The target is a phosphotyrosine protein phosphatase I domain-containing protein from Jeotgalibacillus.

Target sequence: MADRYIYFISANHERSSIAEGWASRLYIPGTVFKSAGWADARKNPFTLQAMQEISIDIASITPYRISESDLRNADVIVLIQDPEKDEEISIHPSFSDKVINWNIVNPAKRANDPFTKWAMFQEICDEIALKIRELEKDLSASAV

Starting binder: MEYTEEDSIELLEELHALYREFVKKNGFNPEVQEIRREVRDALMSGKHGAVLEELVERIRRLL

Backbone model:
């Protein structure tokens, strides 16, 4: 019996780590959730703070840059991108059939003052929670 | 009385602690989600001191 691997990917392993944090609360047999950064693997304090507010500790998610073998191993790839502010992530066309795109702003590139930045990190945290709930429904419905 | 930027920062720090306590007790539910949305609206409007104070009191009552 083989596990189903779902990979969340964002430019800097911030929004993707939020997604993995929310996904860790799901109970879907045979499914493993992982996250990575595309070009950068750093943690922003606002990201950790936003998830701490909802009692999810993502500090233990080790910063990690996606590899080609991860892409091959994935059954589903979730690309989390700001279409206006993120550098475009180019996934090899052979993987396109398993890619899901989530358009989610990058707060680090859209807010300069701490109040707006705090608000935007919280907003994307809550938006990703909704996306994860929708994904859960899709994954559960596909069970045979 | 007029709210300073420092007063607003103190209120946000308090909200952070209150969100953590509320979610630990009650889970991440529609009530806390609405309060978080209202806080974001206040911050984006630039008039956040008195509104934030009301939201702090609201979440305290819900604990």

All structures and binding effects described here were computed, not measured.

## Candidate 1

The starting binder received p.Glu5Met in helix 1 and p.Arg36Val in helix 2. Predicted affinity was far lower. Glu5 had rested against target Phe115, while Arg36 had formed salt bridges with target Glu53 and Asp126. The candidate could not be placed reliably. Short, uncharged valine cannot make those bridges, a plausible cause, although the replacements were not separated.

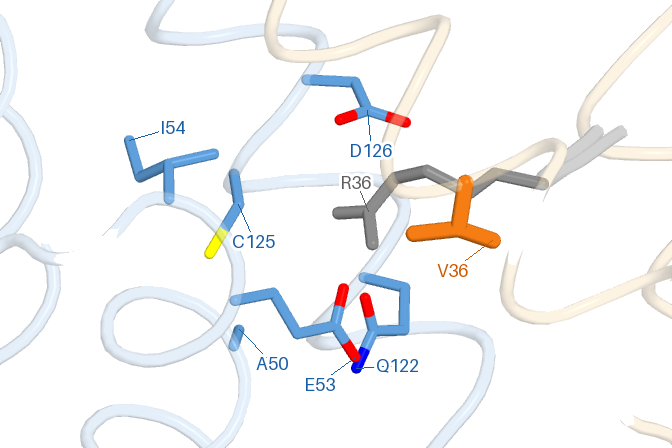
Replacement p.Arg36Val (old side chain gray, new orange) near target Glu53, Gln122 and Asp126 (blue). Throughout, dashed lines are the polar contacts of just the one model drawn; some don't hold up in repeat predictions, and the text doesn't count them.

## Candidate 2

In helix 2, p.Leu43Val had a negative predicted effect relative to the starting binder. Leu43 had nestled against target Phe115, Trp118 and Ala119. No dependable complex emerged, but valine may be too short to reach this hydrophobic patch.

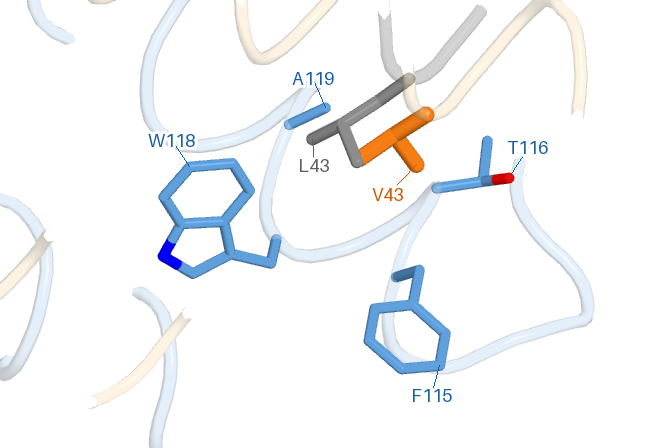
Replacement p.Leu43Val beside target Phe115, Trp118 and Ala119.

## Candidate 3

The replacement p.Arg36Glu was predicted to be severely damaging to the starting binder. Its binding geometry was uncertain, but a negative charge between target Glu53 and Asp126 would be expected to turn attraction into repulsion.

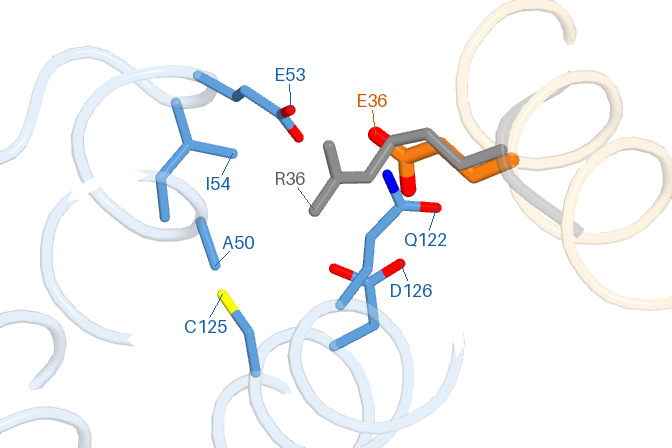
Replacement p.Arg36Glu, overlaid on the earlier pose, near target Glu53 and Asp126.

## Candidate 4

Combining p.Met44Tyr in helix 2 with p.His48Tyr in helix 3 gave much higher predicted affinity, and this candidate became the current lead. Met44 had touched only target Thr116. Tyr44 also reached target Ala119, Met120 and Glu123, and hydrogen-bonded to the last. Tyr48 just grazed target Phe115, which binder Leu43 no longer contacted. A broad ring with a polar tip at position 44 seems the likelier source of the gain, but neither replacement was tested alone.

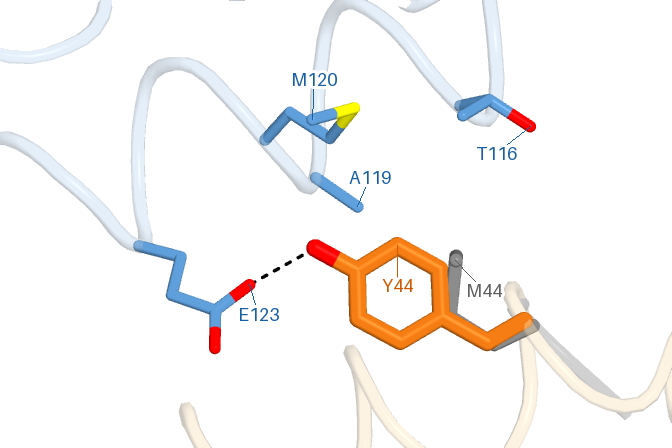
Replacement p.Met44Tyr with target Thr116, Ala119, Met120 and Glu123.

## Candidate 5

In helix 3, p.Ile59Val was predicted to be advantageous and was carried forward. Neither side chain made lasting contact with the target. Elsewhere, binder Tyr44 gained a hydrogen bond to the backbone of target Ala119, and binder Val39 eased away from target Trp118. The helices may have settled differently, but no direct contact explains the gain.

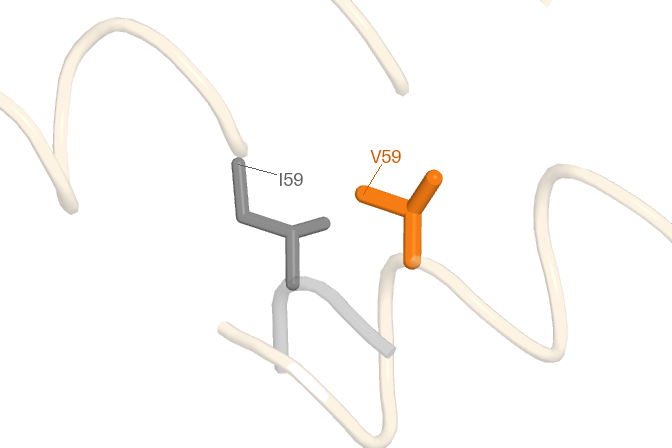
Replacement p.Ile59Val, with no target residue near enough to draw.

## Candidate 6

This candidate paired p.Tyr19His in helix 1 with p.Arg36Lys. The predicted effect on the current lead was strongly negative. Tyr19 had lain against target Glu53 and Trp118, and Arg36 had linked target Glu53 and Asp126. Both new side chains are shorter and may have fallen short of these partners, though no trustworthy model was available to show it.

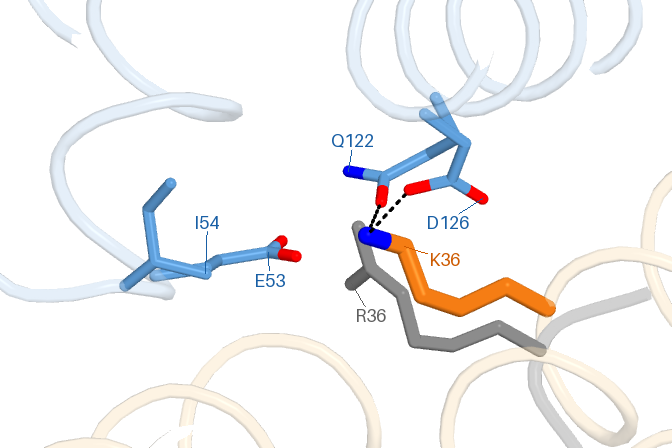
Replacement p.Arg36Lys near target Glu53, Gln122 and Asp126.

## Candidate 7

With p.Val39Leu in helix 2, predicted affinity was far lower than the current lead's. Val39 had only brushed target Trp118, and the new complex was poorly defined. Light contact need not mean spare room: the larger leucine may have crowded the tryptophan or the binder's own core.

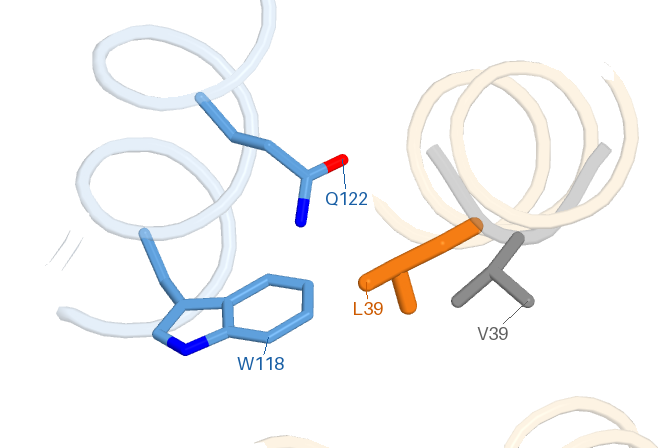
Replacement p.Val39Leu, overlaid on the earlier pose, near target Trp118 and Gln122.

## Candidate 8

Together, p.Arg40Glu and p.Leu43Val in helix 2 were predicted to be highly damaging. Arg40 had made a hydrogen bond to target Gln122 and a salt bridge to target Asp126, while lying against target Ala119 and Glu123. No reliable arrangement was found. Glutamate probably suited this acidic surface poorly, compounding a valine replacement already unfavorable alone.

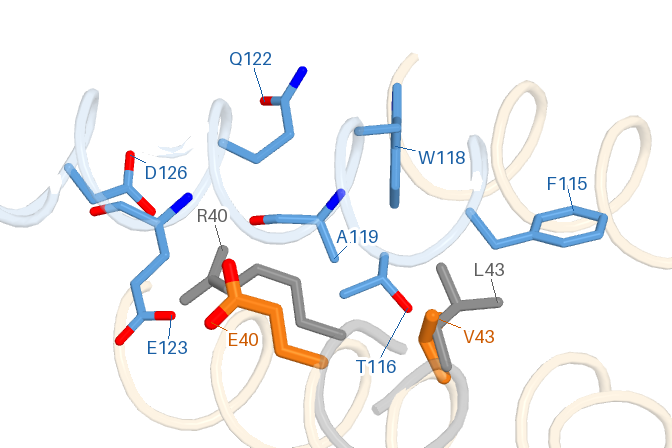
Replacements p.Arg40Glu and p.Leu43Val with target Trp118, Gln122, Glu123 and Asp126.

## Candidate 9

The helix 1 replacement p.Ile9Met was predicted to be tolerated, about matching the current lead, and was not kept. Methionine preserved the contact with target Phe115 and extended to target Pro114. Either hydrophobic side chain apparently served here.

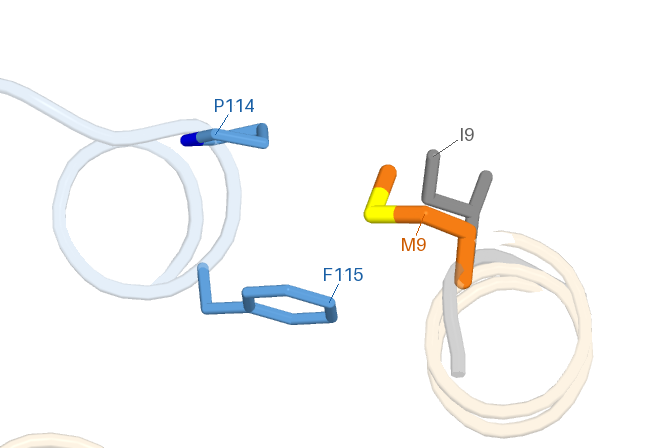
Replacement p.Ile9Met beside target Pro114 and Phe115.

## Candidate 10

When p.Ile9Met was joined by p.Arg36Lys, predicted affinity was much lower. Met9 again touched target Pro114 and Phe115. Lys36 kept the salt bridge to target Glu53 and hydrogen-bonded to target Gln122, but gave up target Asp126. Binder Arg40 and Tyr44 also lost their respective hydrogen bonds to target Gln122 and Ala119. Since methionine alone had been neutral, lysine was the probable cause.

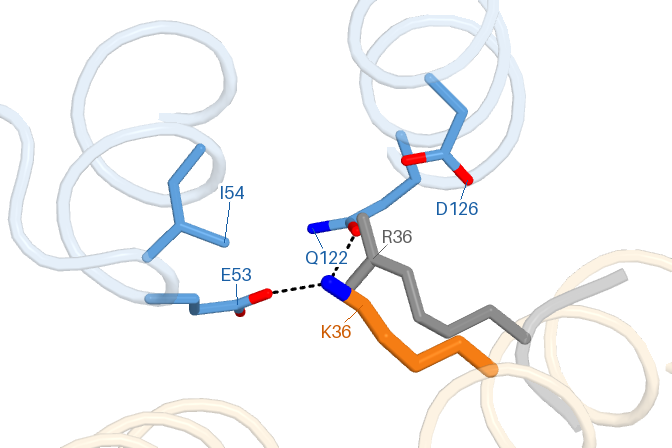
Replacement p.Arg36Lys among target Glu53, Ile54, Gln122 and Asp126.

## Candidate 11

The pair p.Tyr19Ala and p.Leu43Met had a large negative predicted effect. Both original residues had leaned on target Trp118. Removing a ring and exchanging leucine for a more flexible chain may have loosened that packing, but the geometry was unresolved and their separate effects unknown.

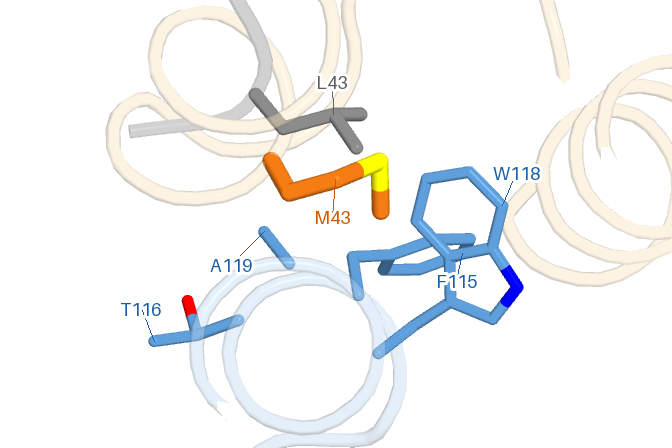
Replacement p.Leu43Met, overlaid on the earlier pose, near target Trp118 and Ala119.

## Candidate 12

Here p.His16Ser in helix 1 accompanied p.Leu55Ala in helix 3. Predicted affinity was higher, and both entered the current lead. Serine retained histidine's hydrogen bond to target Glu53 and added one to target Gln49, suggesting that a small hydroxyl fits this polar spot. Position 55 had no persistent target contact before or after. Binder Leu52 now met target Phe115, while target Ala119 lost its packing with binder Leu43 and its hydrogen bond with binder Tyr44. Either replacement could have supplied the gain.

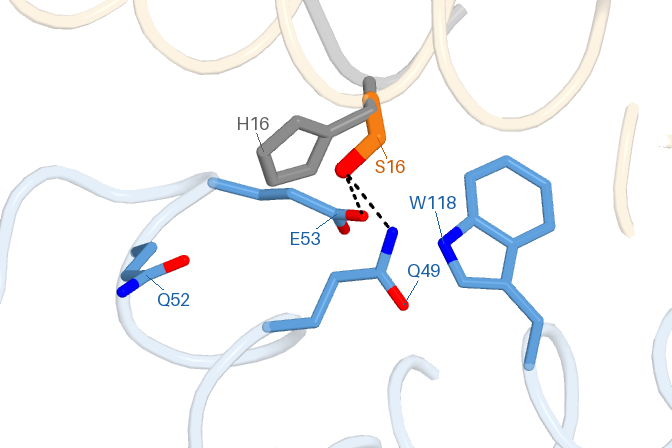
Replacement p.His16Ser with target Gln49, Gln52, Glu53 and Trp118.

## Candidate 13

On the new current lead, p.Ile9Met left predicted affinity essentially unchanged and was not adopted. Met9 reached target Pro114 and Trp118 as well as Phe115. Target Trp118 also gained binder Glu13 and Ser16 as neighbors but lost Leu15 and Tyr19, and the hydrogen bond from Ser16 to target Gln49 disappeared. Gains and losses may have cancelled.

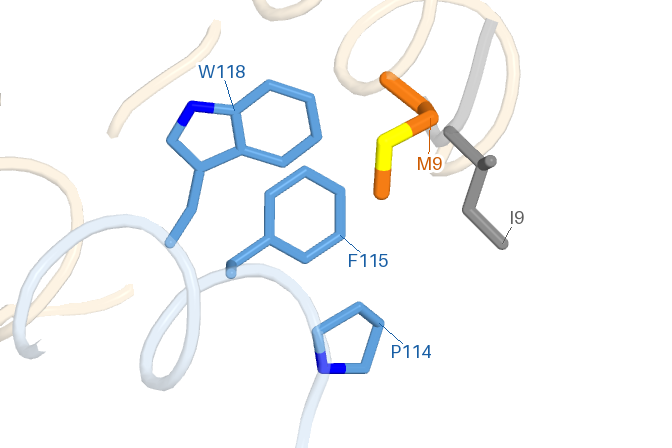
Replacement p.Ile9Met beside target Pro114, Phe115 and Trp118.

## Candidate 14

For p.Arg36Phe, the predicted effect was sharply negative. Modelling did not settle on a complex. Phenylalanine offers bulk but cannot form salt bridges with target Glu53 or Asp126, so size alone appeared insufficient at this site.

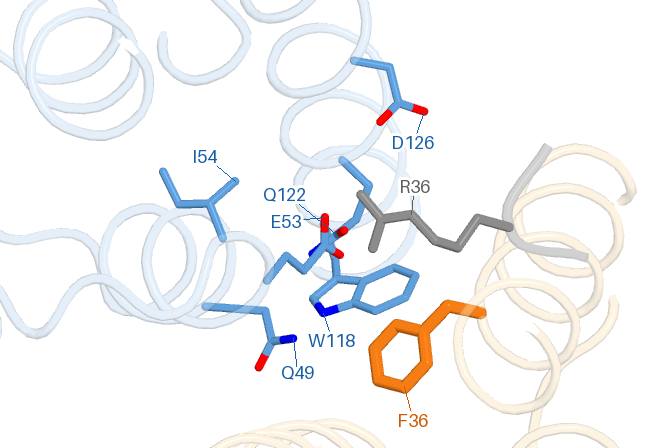
Replacement p.Arg36Phe near target Glu53, Trp118, Gln122 and Asp126.

## Candidate 15

In the binder's N-terminal loop, p.Glu2Val was predicted to be neutral, and the current lead stood. Neither residue engaged the target steadily, consistent with a position outside the interface. Binder Leu52 slipped off target Phe115 at no evident cost.

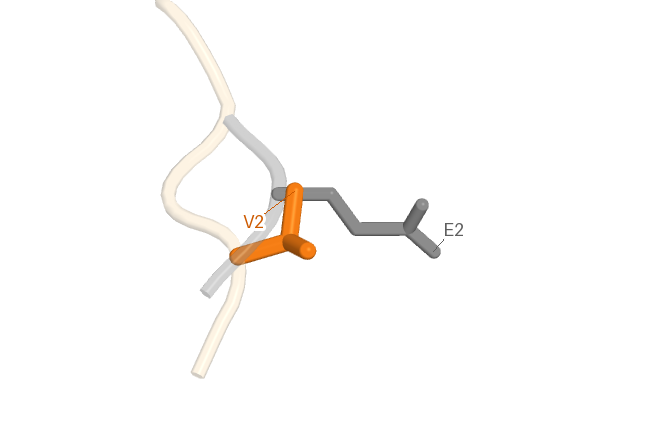
Replacement p.Glu2Val, with no target residue within drawing range.

## Candidate 16

Made alone, p.Arg36Lys gave lower predicted affinity than the current lead. Lysine stayed against target Gln122 and bridged to target Asp126, but lost target Glu53, the reverse of its pairing in candidate 10. Arginine's longer side chain and broad guanidinium group apparently spanned both acids, whereas lysine's amine served one at a time.

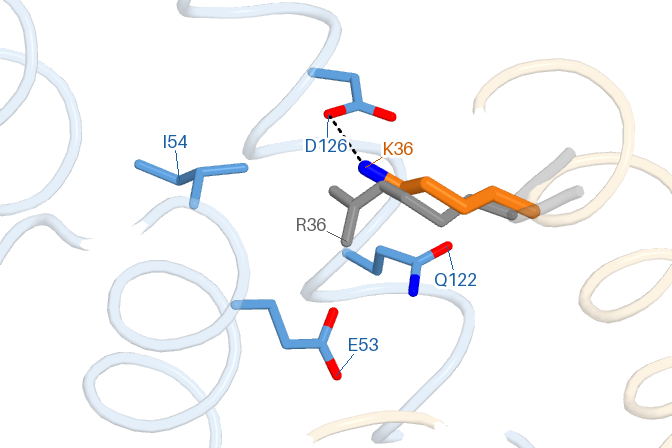
Replacement p.Arg36Lys with target Glu53, Gln122 and Asp126.

## Candidate 17

The binder replacements p.Tyr44Phe in helix 2 and p.Glu53Ala in helix 3 were predicted to be very damaging and were discarded. The candidate's placement was uncertain, but phenylalanine lacks the hydroxyl needed for tyrosine's hydrogen bond to target Glu123. The binder's own Glu53 had made no stable target contact, which points toward position 44 without excluding an indirect effect of the alanine.

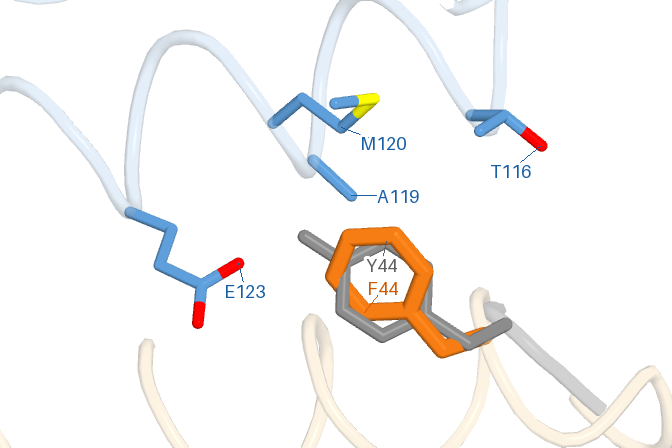
Replacement p.Tyr44Phe near target Thr116, Ala119, Met120 and Glu123.

## The resulting design

Candidate 12 was the best overall, with far higher predicted affinity than the starting binder and a confidently modelled interface. It carried p.His16Ser, p.Met44Tyr, p.His48Tyr, p.Leu55Ala and p.Ile59Val.

Final binder: MEYTEEDSIELLEELSALYREFVKKNGFNPEVQEIRREVRDALYSGKYGAVLEEAVERVRRLL

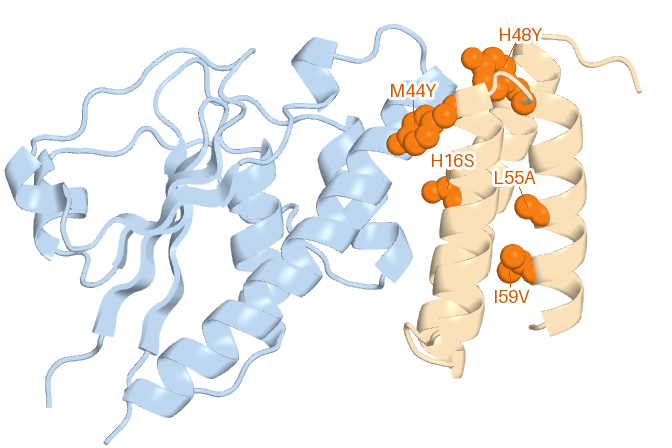
The final complex, with the target pale blue, the binder pale orange and the changed side chains as orange spheres.

The predictions favor a binder that meets the target's acidic surface with arginines. Binder Arg36, spanning target Glu53 and Asp126, had the clearest support: glutamate, phenylalanine and even lysine each lowered predicted affinity alone. Binder Arg40 complemented it at target Gln122 and Asp126.

They also favor hydrophobic cover for target Phe115 and Trp118, supplied by binder residues including Ile9, Leu12, Tyr19, Leu43 and Tyr48, with methionine an acceptable alternative at position 9. Hydroxyl groups appear useful at binder Tyr44, facing target Glu123, and Ser16, facing target Gln49 and Glu53, although that evidence came from paired replacements. Smaller side chains at binder positions 55 and 59 accompanied gains without steady target contact.

In the binder, the predictions argue against acids at positions 36 and 40, enlarging Val39 to leucine, shortening Leu43 to valine and, less certainly, giving up the tyrosine at position 19 or 44.